User: How does this starting nanobody sit on NikD, the ATP-binding protein of the nickel import system?

Target: MSGNALCRIDDLSVRYAAADAPALHKVSLTIRQGQRLAIIGESGSGKSTLGKAIAGLLPQTARVSGDISWSRDSGLFTGRPMPGRDIGTIFQDTGATLNPVLTIGEQVAEGAVRHLGLSWKAARDLAHDLLEKVRLPHPSHLLSAYPHQLSGGQRQRVAIAAAIAARSSILIADEATSALDTVTQAAIATLLDDLVREEERTLVFITHDIGLASSLADDIAVLSAGELVEHGPARRVLSGPAHAYTRALLADYLDLSTPPLISEAVP

Starting nanobody: QLQLVESGGGLVQAGGSMRLSCAASGTIYYYEMGWHRQAPGKQRELVAKILGNNTYYDDSVKGRFTISRDNTKNTVYLQMNSLKVEDTAVYYCAASSILRPSTIYWGQGTQVTVSS

This is the structural model for those sequences.
């Protein structure tokens, strides 16, 4: 298991320009290279703000204090990472936000052309293989396809391919499966798990879906009202939550997904 | 599995020039290709790398060495000019795919010896 720190967050606070209260208050957290970290919490807990802070996508009008530092020893980048190149971001509606007048091949290849300086010929070859890697059928046909010719799940797979096309080493998924049906959600979750495990990528995923967090995460960070109230190994957080907020958040999950006879044996 | 075969090494006098070649067994269009070297008693170190039209050079060779690639021949070159005794090392070709960046393919190396 990779143990090298990739990103250290120290006393991070964020207040949006019009807000009466901070979206994040003194959040401290270490993200390790190769880690699968779930950030969970109720709506308004600050989890998406934390994801944007890590991704470098906070609006310039936001007031930010504290520090986010990135490892220089990894060889990934010098100084702060560049969004789109070093950090791949996958949003809930990423499949719906594909440019309808561009082909799938163009959109998957764009990051490699823009950020890595590949020729369009080389980037198209990469895009073909990326579409195969995200398990889309008939990649050669899809290179010429447009977004409206794809299902929602297929568009989300395209968004994942685009996110890794620029050689990003960390993926940030913000509710990336919540707009999909249950079967498709499971397939996308499996794909993300495989991509992270195969190449030791770091995955930070923001979700309200405890089942998804249970299936994908090594560690879980729980946010409440802008504060990190619990963080630890996923099995420990899910089976023995220490904080009252965490126990309340998980109550429905334990009742629905863990029948009484099975719950006593969770390792 | 991508295989890499280096050629072009040998003995050269200080101030001289030499070109190394690295032939790949398959398409390298979207591979980051590079040259590393290992001097006796030292760790292997990056000399130069190329991805697309972006190049990187270690400070010790900048201005003297040039990396280039010919994707139609699946070949990468290292042109080494103004060679110094300190450039003496085994030079290794390396490749890393954007699809599998944690996997590095290595050649067997070619000896470059710079005599004073």
């Amino acid at each position: 298991m990779s143990g090298n720190a990739l990103c250290r967050i120290d006393d991070l606070s964020v207040r949006y320009a019009a807000a009466d209260a901070p979206a994040l208050h003194k959040v401290s957290l270490t993200i390790r290279q190769g880690q699968r970290l779930a950030i969970i919490g109720e709506s308004g807990s600050g989890k998406s703000t934390l994801g944007k802070a890590i991704a470098g996508l906070l609006p310039q009008t936001a007031r930010v204090s504290g520090d986010i530092s990135w490892s220089r020893d990894s060889g990934l980048f010098t100084g702060r990472p560049m969004p789109g190149r070093d950090i791949g971001t996958i949003f809930q509606d990423t499949g719906a936000t594909l440019n309808p007048v561009l082909t799938i091949g163009e959109q998957v290849a764009e990051g490699a052309v823009r950020h890595l300086g590949l020729s369009w010929k080389a980037a198209r070859d990469l895009a073909h293989d990326l579409l195969e890697k995200v398990r889309l059928p008939h990649p050669s046909h899809l290179l010429s396809a447009y977004p409206h010719q794809l299902s929602g799940g297929q568009r989300q797979r395209v968004a994942i391919a685009a996110a890794i096309a620029a050689r990003s080493s960390i993926l940030i998924a913000d509710e990336a499966t919540s707009a999909l049906d249950t079967v498709t959600q499971a397939a996308i979750a499996t794909l993300l798990d495989d991509l992270v495990r195969e190449e030791e990528r770091t995955l930070v995923f923001i979700t309200h879906d405890i089942g998804l967090a249970s299936s994908l995460a090594d560690d879980i960070a729980v946010l409440s009202a802008g504060e990190l109230v619990e963080h630890g190994p996923a099995r420990r957080v899910l089976s023995g939550p220490a904080h009252a907020y965490t126990r309340a958040l998980l109550a429905d999950y334990l009742d629905l997904s863990t029948p009484p006879l099975i719950s006593e044996a969770v390792p | 599995q991508l295989q890499l075969v280096e050629s072009g090494g040998g003995l050269v006098q200080a101030g001289g020039s030499m070109r190394l070649s690295c032939a790949a067994s398959g398409t390298i269009y979207y591979y980051e290709m590079g040259w590393h070297r290992q001097a006796p008693g030292k760790q292997r170190e990056l000399v130069a790398k190329i991805l697309g039209n972006n190049t990187y050079y270690d400070d010790s060779v900048k201005g003297r060495f040039t990396i280039s690639r010919d994707n139609t021949k699946n070949t990468v070159y290292l042109q080494m000019n103004s060679l110094k005794v300190e450039d003496t090392a085994v030079y290794y070709c390396a490749a890393s795919s954007i699809l599998r960046p944690s996997t590095i393919y290595w050649g067997q190396g070619t000896q470059v010896t710079v005599s004073s």

Advisor: It sits on a largely helical patch. All structures here are computed, and every verdict on binding comes from a prediction of the interface, not a measurement. Numbering is sequential along each chain, with no antibody scheme.

In CDR1, Y29 and Y30 lie against the target's helix from K121 to D129, while E32 forms a salt bridge with target R167. In CDR2, L51 rests on target L116 and L118, and N53 and N54 hydrogen-bond to the target's backbone. In CDR3, I98 and L99 meet around target L126, and residues 100 to 102 gather at target E199. This design is the initial baseline.

User: Can you tell me whether L51V with G52Q improves or worsens binding?

Advisor: It greatly worsens predicted binding. The binder's L51 covers target L116 and L118, and G52 just grazes that stretch, whereas the variant has no reliable pose. Valine may fall short of the leucines, or glutamine may crowd the turn, but the pair doesn't separate these effects.

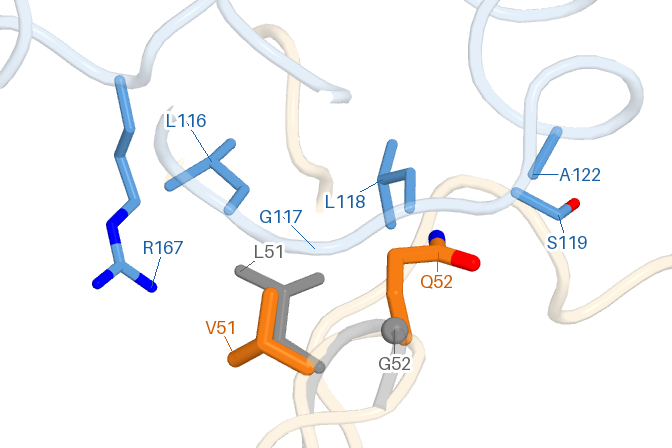
L51V and G52Q are laid onto the earlier pose near target L116, G117 and L118, with old side chains gray, new ones orange and target residues blue. Each close-up shows one of several predicted models, with close polar atoms joined by dashes; the text goes by what most predictions agree on, which may be fewer bonds.

User: What is the expected affinity change for I98E?

Advisor: A large predicted decrease. The binder's I98 nestles against target L116, L126 and R167, and with glutamate no convincing complex emerges. Burying a charge beside the leucines probably costs more than the nearby arginine can repay.

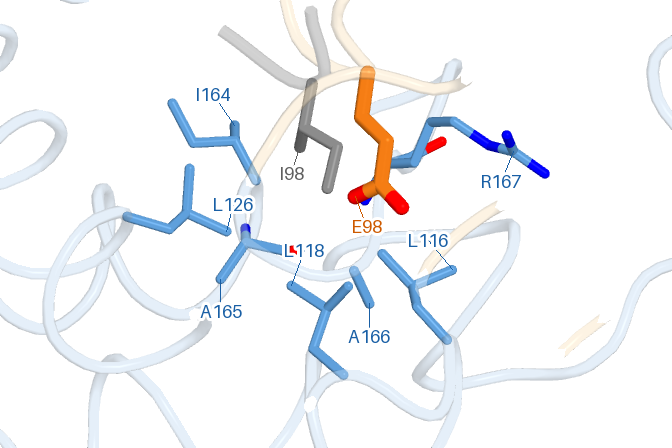
I98E is laid onto the earlier pose among target L116, L126 and R167.

User: Which direction does binding move with R100S and S102R?

Advisor: Upward in the prediction, so both enter the baseline. The binder's R100 forms a salt bridge with target E199 but sits near the positive target K133; serine hydrogen-bonds to E199 without that repulsion. The new R102 gives up serine's side-chain hydrogen bond to E199, keeps the backbone one and adds a salt bridge to target E200. The positive charge seems better placed, though neither replacement can be credited alone.

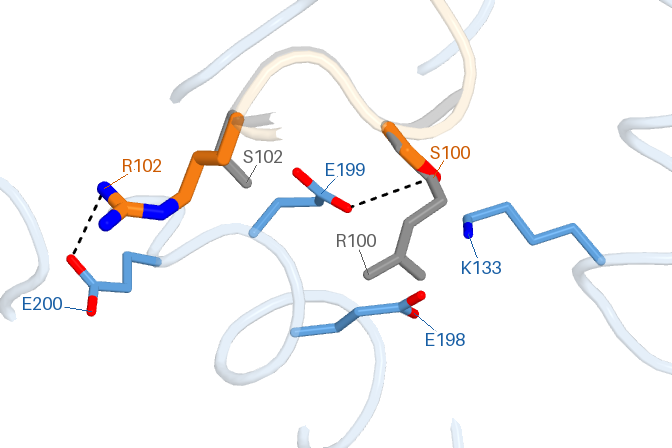
R100S and S102R appear with target K133, E199 and E200.

User: Does Y30I sacrifice binding strength?

Advisor: Yes, a great deal of predicted strength. The binder's Y30 lies across target D125, L126 and D129 and hydrogen-bonds to D129. Isoleucine has neither the flat ring nor the hydroxyl, which may be why the variant cannot be placed with confidence.

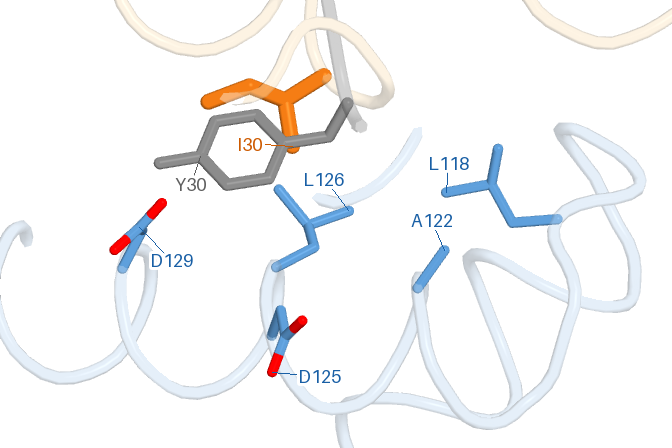
Y30I is shown beside target D125, L126 and D129.

User: Predict the outcome of S100Y on complex formation.

Advisor: It is predicted to leave complex formation about the same, so the baseline keeps serine. The hydrogen bond to target E199 goes, and tyrosine only brushes target K133, E198 and E199. That suggests this binder position contributes little directly.

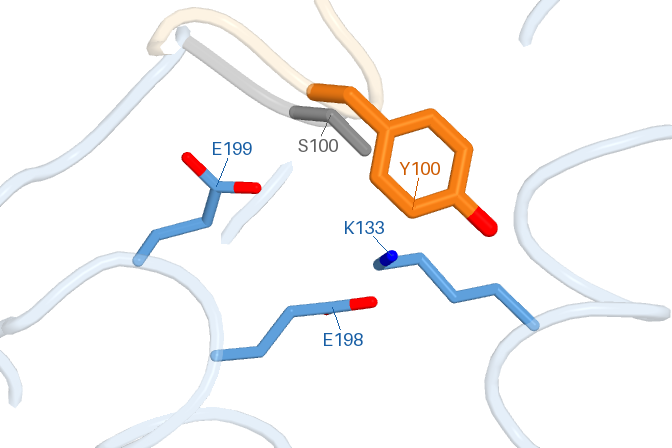
S100Y appears near target K133, E198 and E199.

User: Would you keep the G52V variant or drop it?

Advisor: Drop it; predicted binding suffers badly. The binder's G52 hardly touches target L116, G117 and L118, yet valine leaves no dependable pose. There may be no room for a side chain, or CDR2 may need a backbone shape that glycine adopts easily.

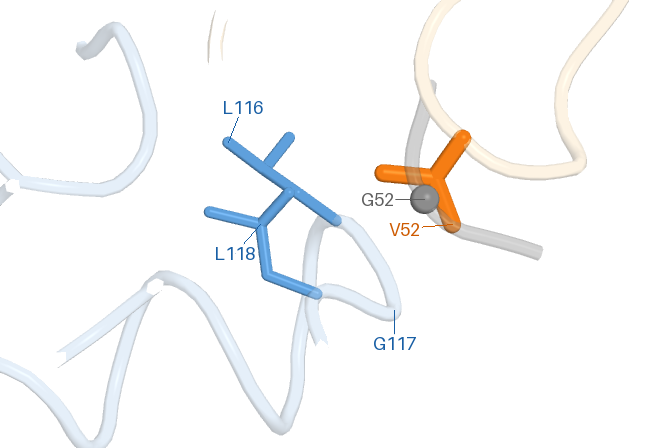
G52V is shown with target L116, G117 and L118.

User: Does Y30L with S96G improve or worsen binding?

Advisor: It worsens modelled binding. The binder's L30 touches target A122, losing tyrosine's contacts with D125, L126 and D129. Binder S96 has no lasting contact, and G96 only skims target F77. Elsewhere, binder Y29 gains a hydrogen bond to target D125, while R102 loses its backbone bond to target E199. The missing tyrosine is a plausible cause, but S96G may also matter.

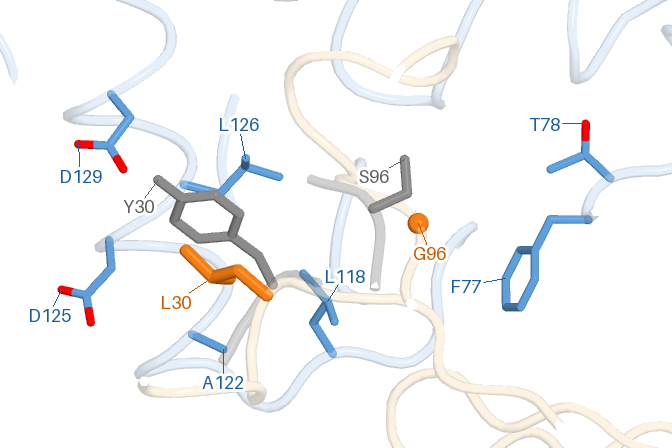
Y30L and S96G appear with target F77, A122, D125 and D129.

User: What affinity change is expected for Y30I with L99F?

Advisor: A large computed decrease, with no trustworthy pose. In the baseline, binder Y30 hydrogen-bonds to target D129, while L99 fits against target L126, D129 and L130, its backbone bonding to K133. Y30I is already very damaging alone, so this says little about phenylalanine at 99.

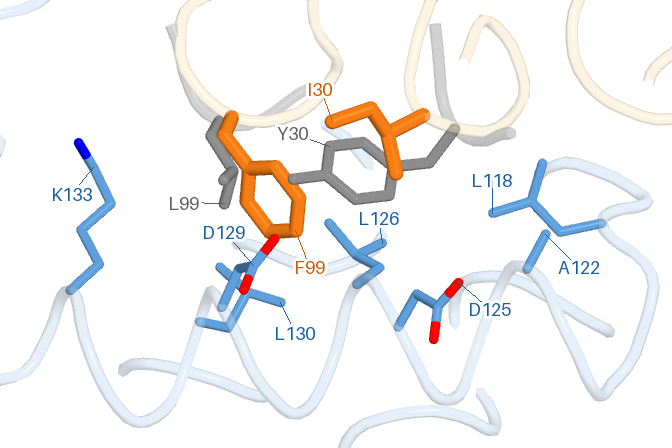
Y30I and L99F are laid onto the earlier pose by target L126, D129 and L130.

User: Which way does binding move with G52P?

Advisor: Sharply downward in the prediction. Glycine's light touch on target L116 to L118 gives way to an uncertain placement. Proline adds bulk and restricts the backbone, so either explanation for valine could apply here too.

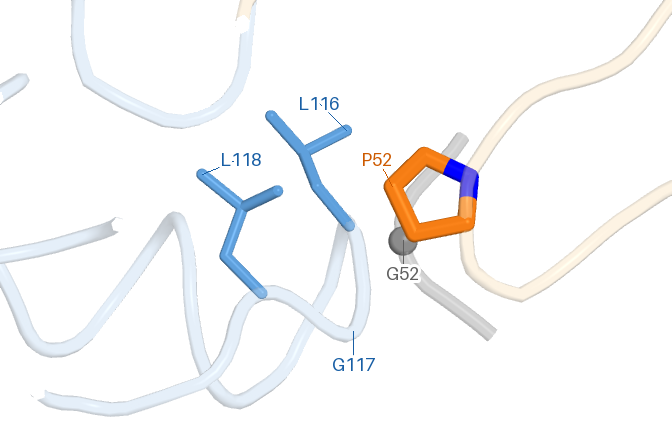
G52P is shown beside target L116, G117 and L118.

User: Does L99Y sacrifice binding strength?

Advisor: Yes, predicted strength falls steeply, and no clear binding mode remains. The binder's L99 sits against target L126, D129 and L130. Tyrosine is probably too large or too polar for that leucine-lined spot.

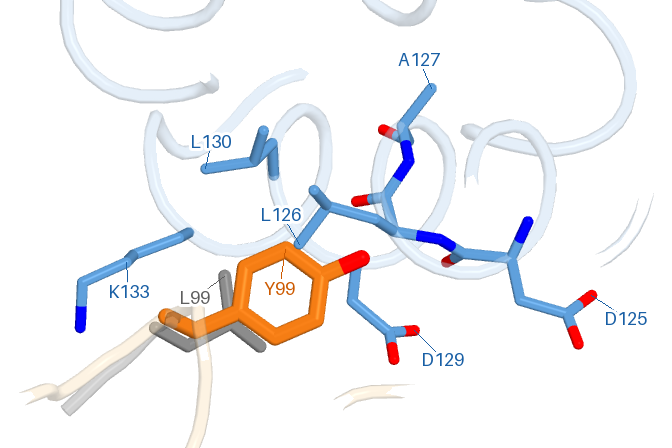
L99Y is laid onto the earlier pose near target L126, D129, L130 and K133.

User: Predict how S97D affects complex formation.

Advisor: Complex formation is predicted to be strongly disfavoured. The binder's S97 has no stable target contact and the variant has no reliable pose, so contacts don't explain this. Aspartate might distort the loop that presents I98 and L99.

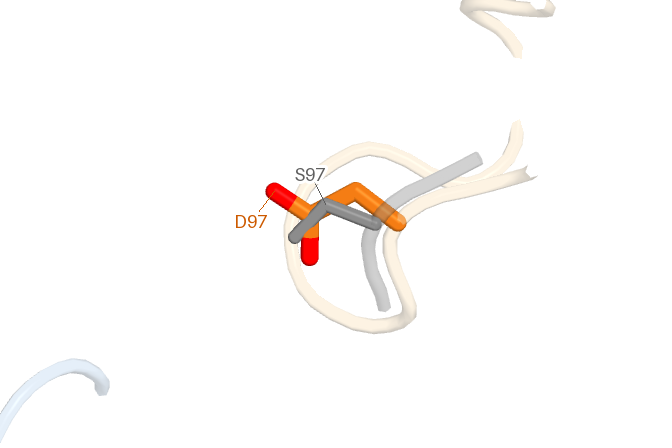
S97D is shown with no target residue close enough to draw.

User: Would you keep or drop Y30L with E32N?

Advisor: Drop it; expected binding is far weaker, with no credible pose. Leucine cannot make Y30's hydrogen bond to target D129, and neutral asparagine cannot make E32's salt bridge to target R167. The milder loss for Y30L with S96G hints that the bridge matters, though E32N is not isolated.

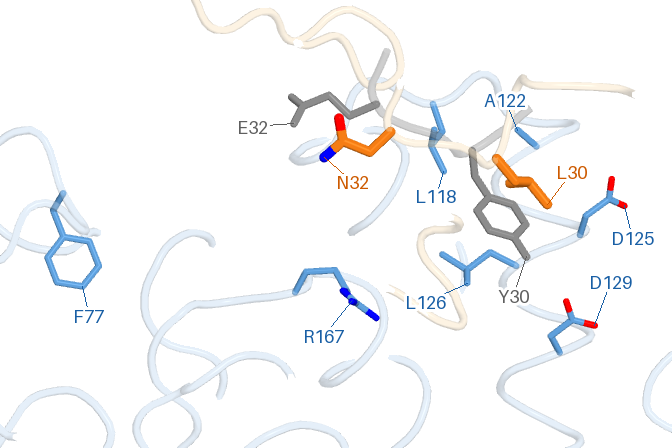
Y30L and E32N appear with target D125, L126, D129 and R167.

User: Can you tell me whether G52N with L99K improves or worsens binding?

Advisor: It severely worsens predicted binding, leaving the placement unresolved. Asparagine adds a side chain where binder G52 skirts target L116 to L118, and lysine brings a charge where L99 meets target L126 and L130. Either could be responsible.

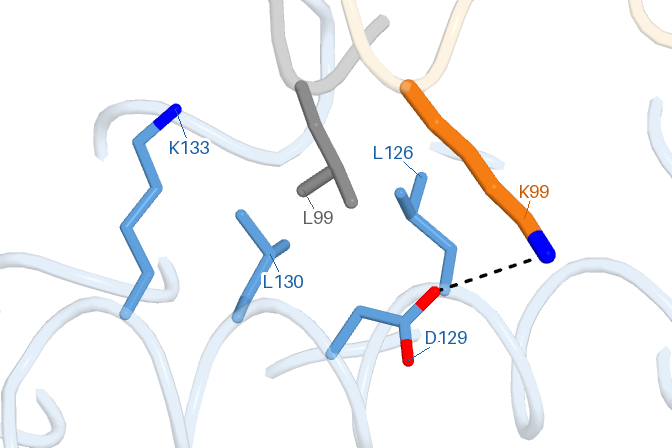
L99K is shown among target L126, D129, L130 and K133.

User: What is the expected affinity change for M33G?

Advisor: A predicted increase, so M33G joins the baseline. Neither methionine nor glycine at this binder position holds a steady contact with the target, so the contacts offer no explanation. Glycine might let CDR1 settle more comfortably.

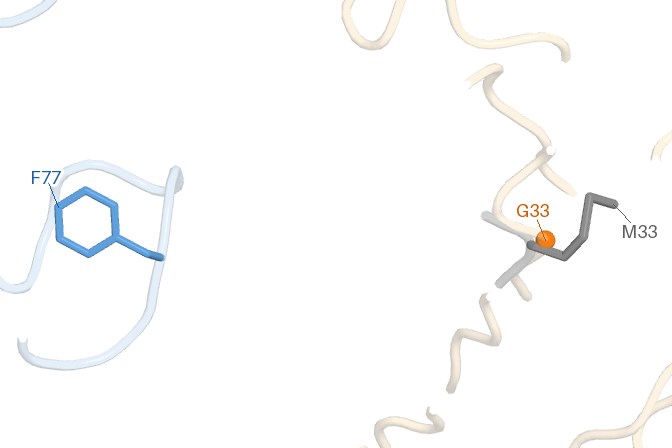
M33G appears with target F77.

User: Which direction does binding move with Y29D?

Advisor: Upward, as modelled, and Y29D is carried forward. In the baseline, binder Y29 rests only on target A122. Aspartate keeps that contact, touches target D125 and forms a salt bridge with target K121. The attraction to lysine presumably outweighs repulsion from D125.

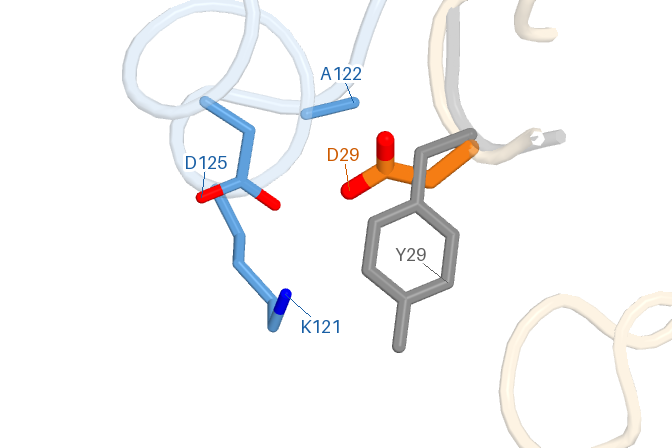
Y29D is shown beside target K121, A122 and D125.

User: Does I98W with P101E sacrifice binding strength?

Advisor: Yes, the predicted loss is large. The binder's W98 retains target L126 and R167 but trades L116 for L195, and E101 loses proline's contacts with target R167 and E199. CDR2 shifts too: L51 leaves target L118 for R167, N53 moves its backbone bond from target G117 to L116, and N54 loses its bond to L116. Tryptophan's bulk may displace the binder, or glutamate may be repelled by E199.

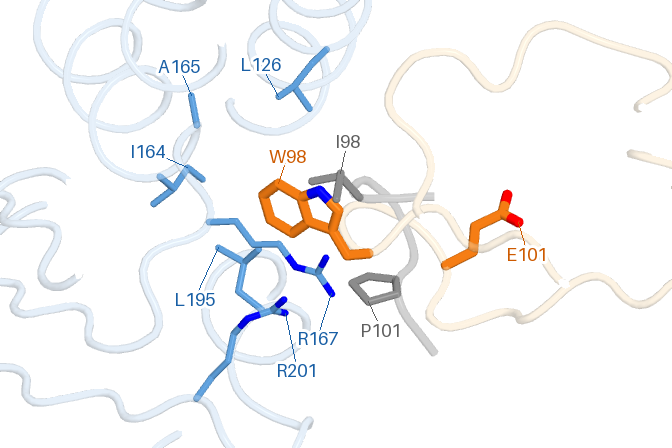
I98W and P101E appear near target L126, R167 and L195, with the old binder laid onto the new pose.

User: Which design is best overall?

Advisor: The one carrying Y29D, M33G, R100S and S102R. It is predicted to bind far better than the start, with a confidently modelled interface.

Its sequence is: QLQLVESGGGLVQAGGSMRLSCAASGTIDYYEGGWHRQAPGKQRELVAKILGNNTYYDDSVKGRFTISRDNTKNTVYLQMNSLKVEDTAVYYCAASSILSPRTIYWGQGTQVTVSS

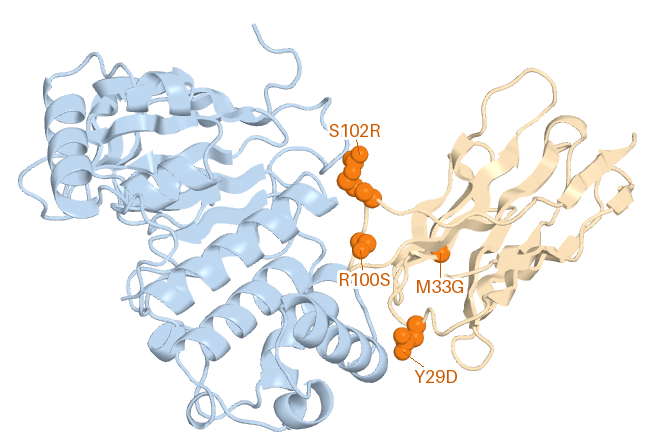
The whole final complex shows the target in pale blue and the binder in pale orange, with side chains that differ from the start as orange spheres.

User: What does this target want from a binder?

Advisor: The predictions favor a core of medium-sized aliphatic side chains, with binder L51, I98 and L99 covering target L116, L118, L126 and L130. Beside them, tyrosine at 30 both packs and hydrogen-bonds to target D129, and glycine at 52 sits next to N53 and N54, which hold the target's backbone.

Around that core they favor complementary charges: binder D29 facing target K121, E32 facing R167, and R102 facing E200, with P101 resting on target R167 and E199. Binder position 100 accepts serine or tyrosine, and 33 prefers glycine to methionine without any steady contact.

They argue against valine or proline at 52, isoleucine at 30, an acidic residue at 97 or 98, and tyrosine at 99. Replacements at 32, 51 and 101 fare badly only in pairs, so the case for preserving those residues rests mainly on their modelled contacts.